Interviewer: What chemical problem does this site pose?

Designer: The target, a hemerythrin-like domain-containing protein from an unclassified Microbulbifer, offers a mostly helical surface where greasy side chains lie among charged and polar ones. Our nanobody has to cover the former while accommodating the latter. The structures and outcomes here all come from computed predictions, not measurements.

Interviewer: The target sequence is: MDQDIKSQLRIIFRKSEEVFGAENSLGTPDLLPFCNSILELYKAASDMHMEFEEAFIEDFDIHKECTWELAQVCMYHLRLPKYKTHLEKRLKEARSAPDWRAIPVIEHILNAYEDPWKDKEMFYDTNS

The starting nanobody, numbered sequentially along its chain, is: EVQLVESGGGLVQAGGSLRLSCVASGIIVRESLIAWYRQPPGNERDWVATIDEDEIFYADSVKGRFTVSRDNAKNTLYLQMNSLEPEDTATYYCWDLLTSIWGQGTLVTVSS

Computed backbone of the complex, before any changes:
Amino acid sequence: MDQDIKSQLRIIFRKSEEVFGAENSLGTPDLLPFCNSILELYKAASDMHMEFEEAFIEDFDIHKECTWELAQVCMYHLRLPKYKTHLEKRLKEARSAPDWRAIPVIEHILNAYEDPWKDKEMFYDTNS
Amino acid sequence: EVQLVESGGGLVQAGGSLRLSCVASGIIVRESLIAWYRQPPGNERDWVATIDEDEIFYADSVKGRFTVSRDNAKNTLYLQMNSLEPEDTATYYCWDLLTSIWGQGTLVTVSS
């Protein structure tokens, strides 16, 4: 049960990275279908929200299969609180090291929890 | 428009077999990320299997009993279900994760 949700999310993470990194990618809009699927899974599995938190945390720390762009748009909608707290801890660690490559990645994801989200227009074209 | 239509459900005795079909239009099954899910009566939807091109992933509860296959010429995904148990009783759906379109479902009832 727990393993099934994490397995589903890892499949989505890997496929999204493949599509986003493809030669013919349209960029961040190509991530929206993956975000929508994650949101549907989250709504359908209301008793498994901790497993979603764990999947994103484990991906950040271990698997590195989810791009930060997908993580960002997912958190704009989901606003997972344990993931946020975990990233804040990782940001403090990155600043202390320092880890100059991790800092902007973490900051972009954390910005999605803010109103307004600074990068929203990269995903959602409001001037079509 | 994208459509997914499941068929092949029915009543079967424990230990039996069924093959479900998911016929797609508006997408190309080989190029999409498509999954089988099931919803037991009175319960939430459970993941069954996902196919991505030539890679197939299964939930632990169905490994060794269920097999996904694809017929590209018919744009159809199949779920072969063997060694069925009463707990496999559910409405089975296919879902295209790239468009977020679900089929209408097909009911499988496994009697003891």

Binder Asp52, in CDR2, forms a salt bridge with target Lys15 but lies near the like-charged Glu18. What happens to binding with D52Y?

Designer: Predicted binding increases greatly, and this becomes the best design so far. The pose shifts: Tyr52 rests on target Ile11, and binder Thr50 gains a hydrogen bond to Gln8 as binder Tyr37 loses one. Covering hydrophobic surface and removing repulsion probably outweigh the lost salt bridge.

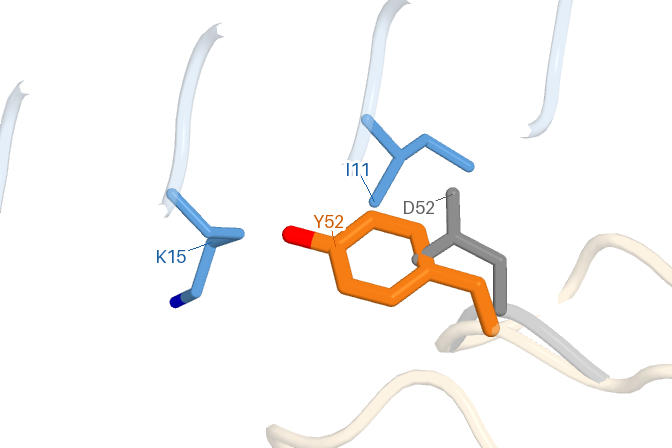
D52Y near target Ile11 and Lys15, with the old binder laid onto the new pose, the old side chain gray, the new one orange and target residues blue. Dashes in these pictures mark polar contacts in a single prediction; only those that persist from model to model count as bonds in the text.

Interviewer: Binder Leu98, in CDR3, lies against target Lys15 and Phe34. Does L98V gain or lose affinity?

Designer: It is predicted to lose a great deal, and no reliable pose emerges. Valine may be too short to reach those residues.

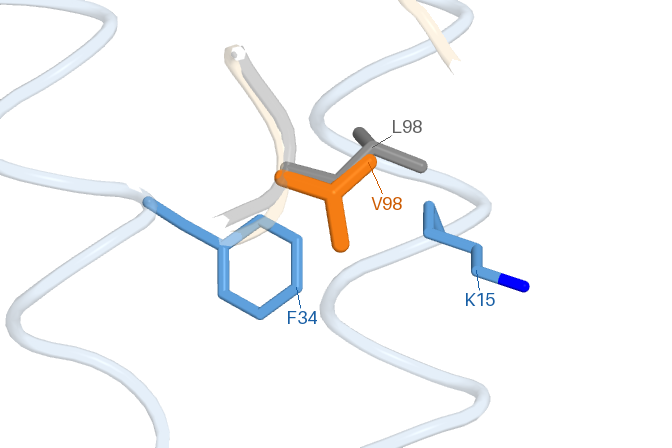
L98V with target Lys15 and Phe34.

Interviewer: Binder Tyr52 rests on target Ile11. Would Y52L bind better or worse?

Designer: Far worse, by prediction. Leucine touches Ile11, Arg14 and Lys15, but the pose moves and binder Thr50 loses Gln8. Hydrophobicity alone seems insufficient; the aromatic ring may help seat the binder.

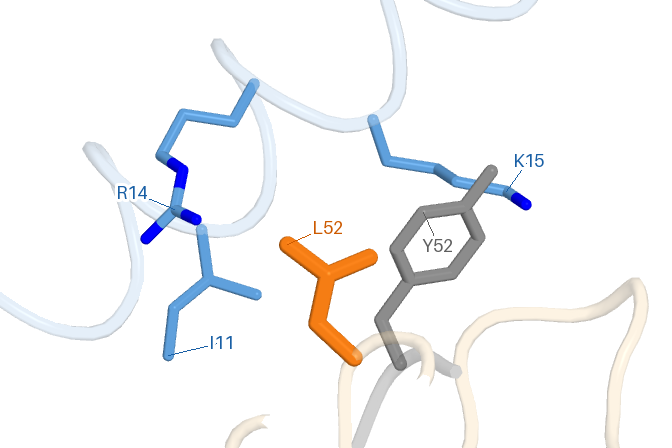
Y52L with target Ile11, Arg14 and Lys15, the old binder laid onto the new pose.

Interviewer: Binder Leu33, in CDR1, covers target Ile11 and Ile12. Would you expect L33V to help?

Designer: No, it should hinder engagement severely. The model finds no dependable pose, perhaps because a shorter side chain leaves a gap over the isoleucines.

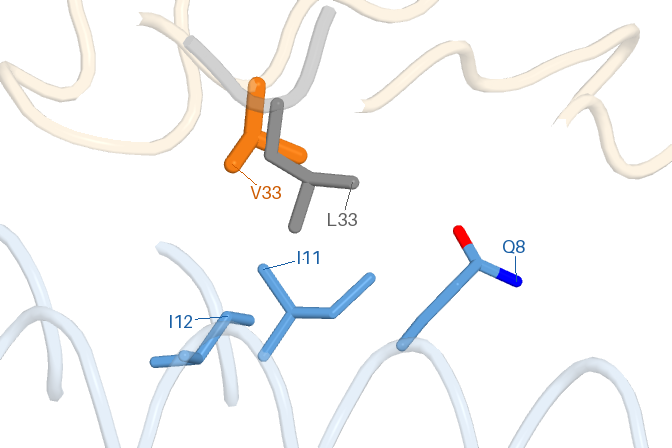
L33V with target Gln8, Ile11 and Ile12.

Interviewer: Binder Leu97, in CDR3, contacts target Ser37 and Leu41, with a backbone hydrogen bond to Ser37. Does L97S leave binding intact?

Designer: No, it badly impairs predicted binding, and the pose becomes uncertain. Serine could still offer that backbone bond, so the leucine side chain probably matters.

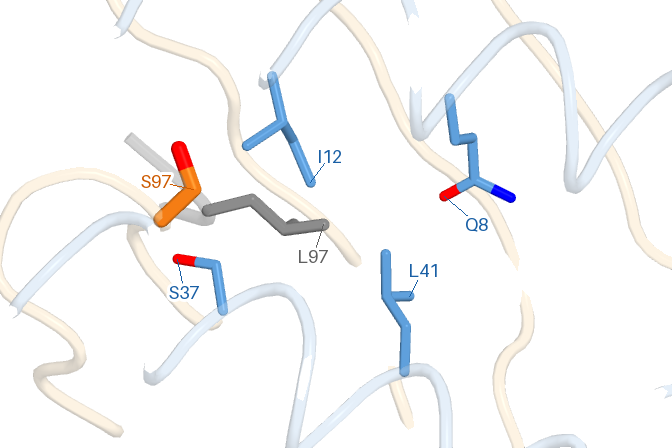
L97S with target Gln8, Ile12, Ser37 and Leu41.

Interviewer: Binder Leu98 still sits against target Lys15 and Phe34. Is L98M a stronger binder?

Designer: No, it is predicted to be weaker. Methionine keeps both contacts, though binder Asp60 loses target Met1. A flexible, unbranched chain may fit less snugly.

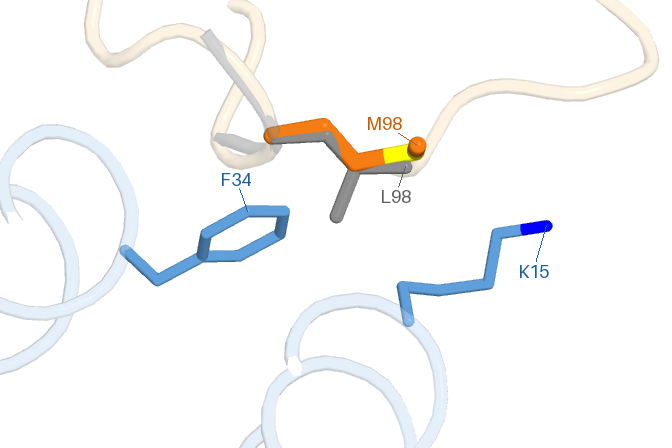
L98M with target Lys15 and Phe34.

Interviewer: What happens with L97I, where the binder's leucine meets target Ser37 and Leu41?

Designer: Computed binding falls sharply. Isoleucine keeps Ser37 and the backbone bond but trades Leu41 for Ile12. Since the two side chains are isomers, shape seems to matter as well as greasiness.

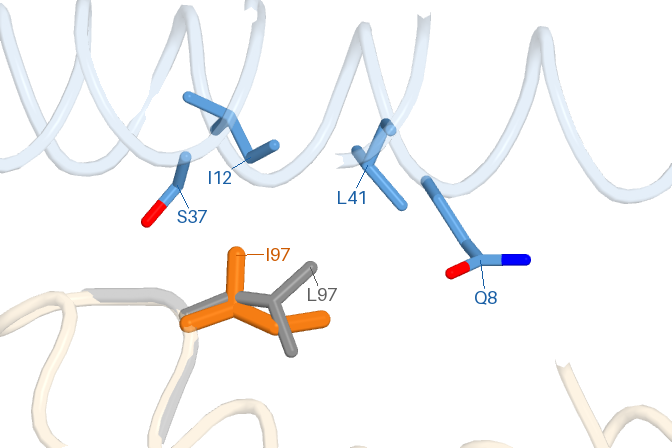
L97I with target Gln8, Ile12, Ser37 and Leu41.

Interviewer: Binder Thr99, in CDR3, only grazes target Pro33. Does T99V gain or lose affinity?

Designer: It loses predicted affinity. Valine grazes Pro33 too, so the contacts don't explain the drop.

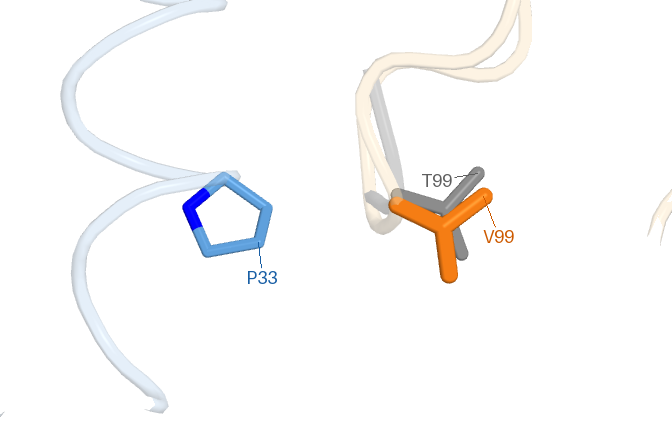
T99V with target Pro33.

Interviewer: Binder Ser100, in CDR3, touches target Pro33 and hydrogen-bonds to Asn36. Would S100L bind better or worse?

Designer: Much worse in the model, with no trustworthy pose. A bulky, nonpolar side chain probably suits this partly polar spot poorly.

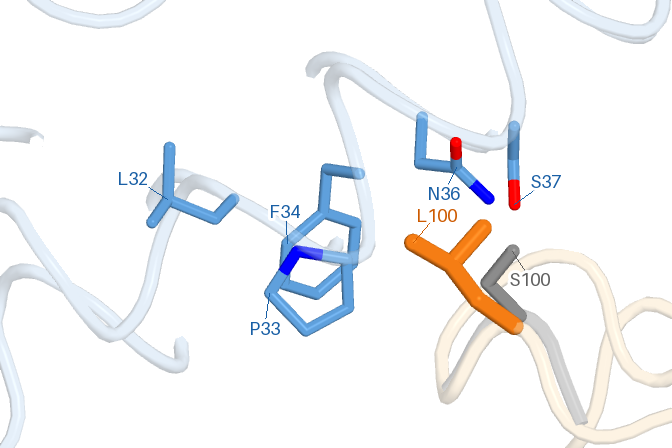
S100L laid onto the earlier design's pose, with target Pro33, Asn36 and Ser37 among the residues drawn.

Interviewer: Would you expect S100N, replacing that same serine beside target Pro33 and Asn36, to help?

Designer: Yes, it should, and it joins Tyr52 in the best design so far. Asn100 touches Pro33, Asn36 and now Ser37, though the hydrogen bond to Asn36 goes. Elsewhere, binder Trp47 gains contacts while Thr50 and Phe57 lose some. Extra reach with retained polarity may be the benefit.

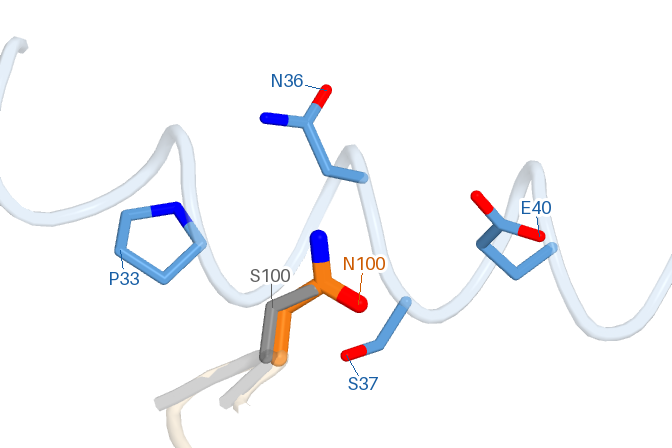
S100N with target Pro33, Asn36, Ser37 and Glu40.

Interviewer: Binder Leu33 now meets target Gln8, Ile11 and Ile12. Does L33M leave binding intact?

Designer: No, modelled binding suffers. Methionine touches the same residues while contacts elsewhere reshuffle, with binder Leu98 losing Ile12. Given the valine result, both leucine's length and its shape may count.

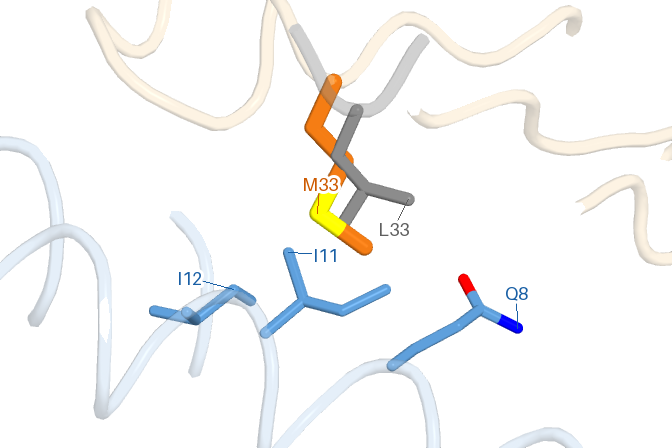
L33M with target Gln8, Ile11 and Ile12.

Interviewer: Binder Phe57, in CDR2, leans on target Asp4. Is F57Y a stronger binder?

Designer: No, it is expected to bind about as well, so phenylalanine stays. Tyrosine only brushes Asp4, and its hydroxyl seems to add nothing.

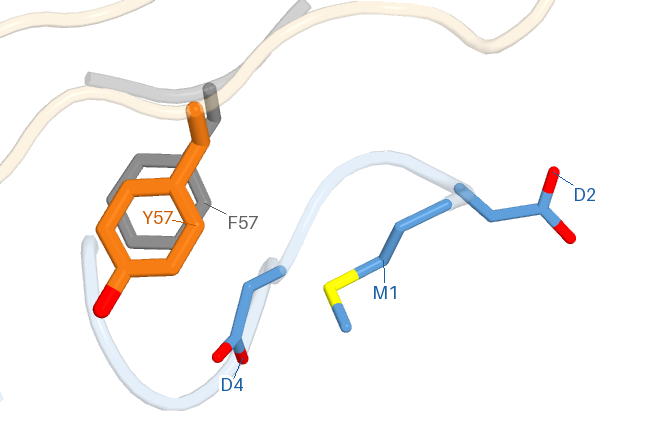
F57Y with target Met1, Asp2 and Asp4.

Interviewer: Binder Trp95, in CDR3, spans target Ser37, Glu40 and Leu41. What happens with W95H?

Designer: Predicted binding increases, making this the best design so far. Histidine touches only Ser37, but the binder's framework gains contacts: Tyr37 and Trp47 reach Leu41, and Arg45 forms a salt bridge with Glu40. A few others go, including binder Leu97 on Leu41. The smaller ring probably lets the framework settle closer.

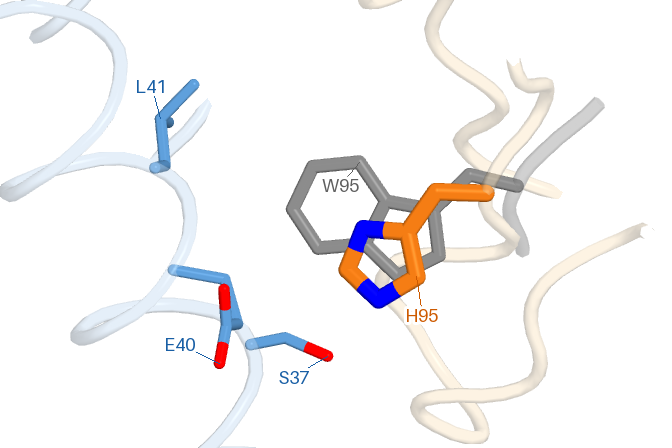
W95H with target Ser37, Glu40 and Leu41.

Interviewer: Binder Glu31, in CDR1, makes only glancing contact with target Lys15. Does E31Q gain or lose affinity?

Designer: Neither; predicted affinity is about the same, and glutamate stays. Glutamine is equally peripheral, so the charge here seems to matter little.

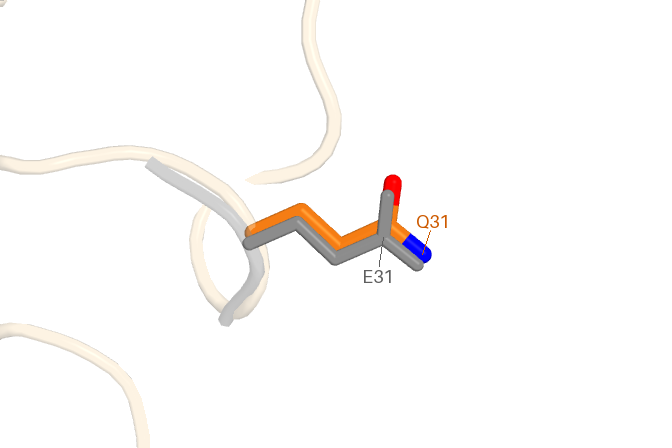
E31Q, with no target residue close enough to be drawn.

Interviewer: Binder Tyr52 now lies across target Ile11 and Lys15. Would Y52D bind better or worse in this setting?

Designer: Worse, the prediction says. Aspartate touches only Ile11 and does not recover the original salt bridge. A small, charged group is probably a poor cover for this patch.

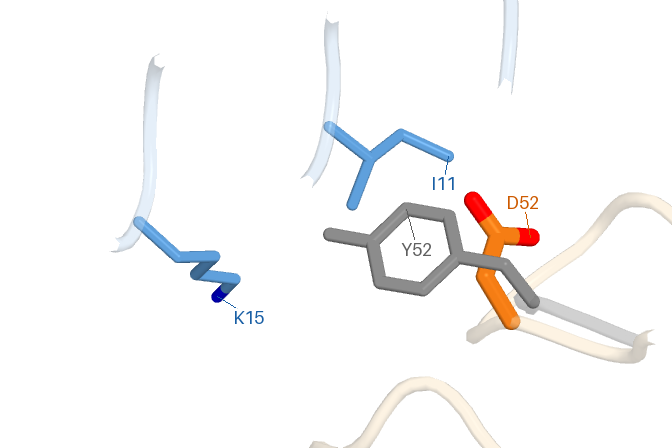
Y52D with target Ile11 and Lys15.

Interviewer: Binder Leu98 now nestles among target Ile12, Lys15 and Phe34. Would you expect L98W to help?

Designer: No, it should hinder engagement greatly. Tryptophan adds Ile11 to those contacts, but binder Tyr52 loses Lys15 and Asn100 loses Pro33. Its bulk probably displaces its neighbours.

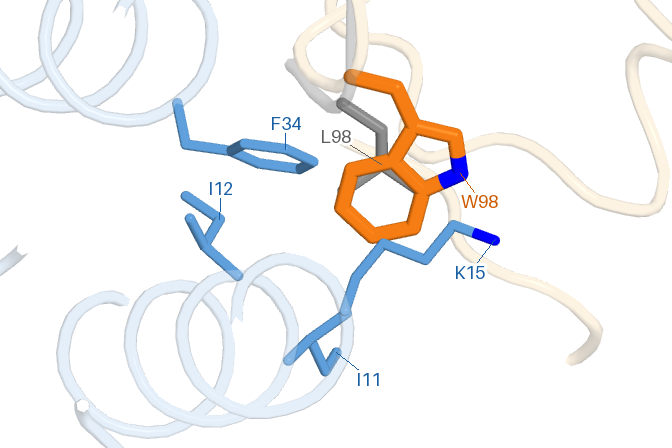
L98W with target Ile11, Ile12, Lys15 and Phe34.

Interviewer: Which design comes out best overall?

Designer: The one carrying D52Y, S100N and W95H, which has a confidently modelled interface and is predicted to bind far better than the start. Its sequence is: EVQLVESGGGLVQAGGSLRLSCVASGIIVRESLIAWYRQPPGNERDWVATIYEDEIFYADSVKGRFTVSRDNAKNTLYLQMNSLEPEDTATYYCHDLLTNIWGQGTLVTVSS

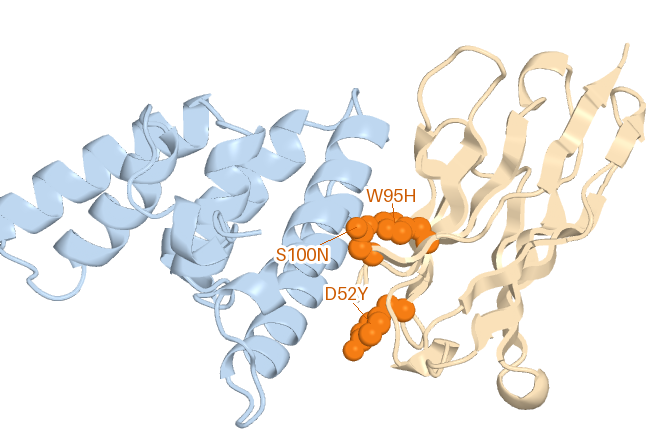
The whole final complex, with the target pale blue, the binder pale orange and the side chains that differ from the start as orange spheres.

Interviewer: So what does this target want from a binder?

Designer: The predictions favor well-fitted cover for its Ile11, Ile12, Lys15 and Phe34, supplied by binder Leu33, Tyr52 and Leu98. Binder Leu97 rests on target Ser37 and bonds to it through the backbone. All three leucines do better than every replacement tried.

Near target Pro33, Asn36 and Ser37, the model prefers moderately sized polar residues: asparagine at binder position 100 and histidine at 95. The framework completes the interface, with binder Tyr37 and Trp47 on target Leu41 and Ala44, and binder Arg45 paired with target Glu40. Binder Thr50 hydrogen-bonds to target Gln8, while positions 31 and 57 tolerate conservative changes.

The predictions argue against shortening, reshaping or enlarging those leucines, giving up the ring at 52, or putting aliphatic side chains at 99 and 100. They reward a side chain that fits alongside its neighbours over one that simply touches more of the target.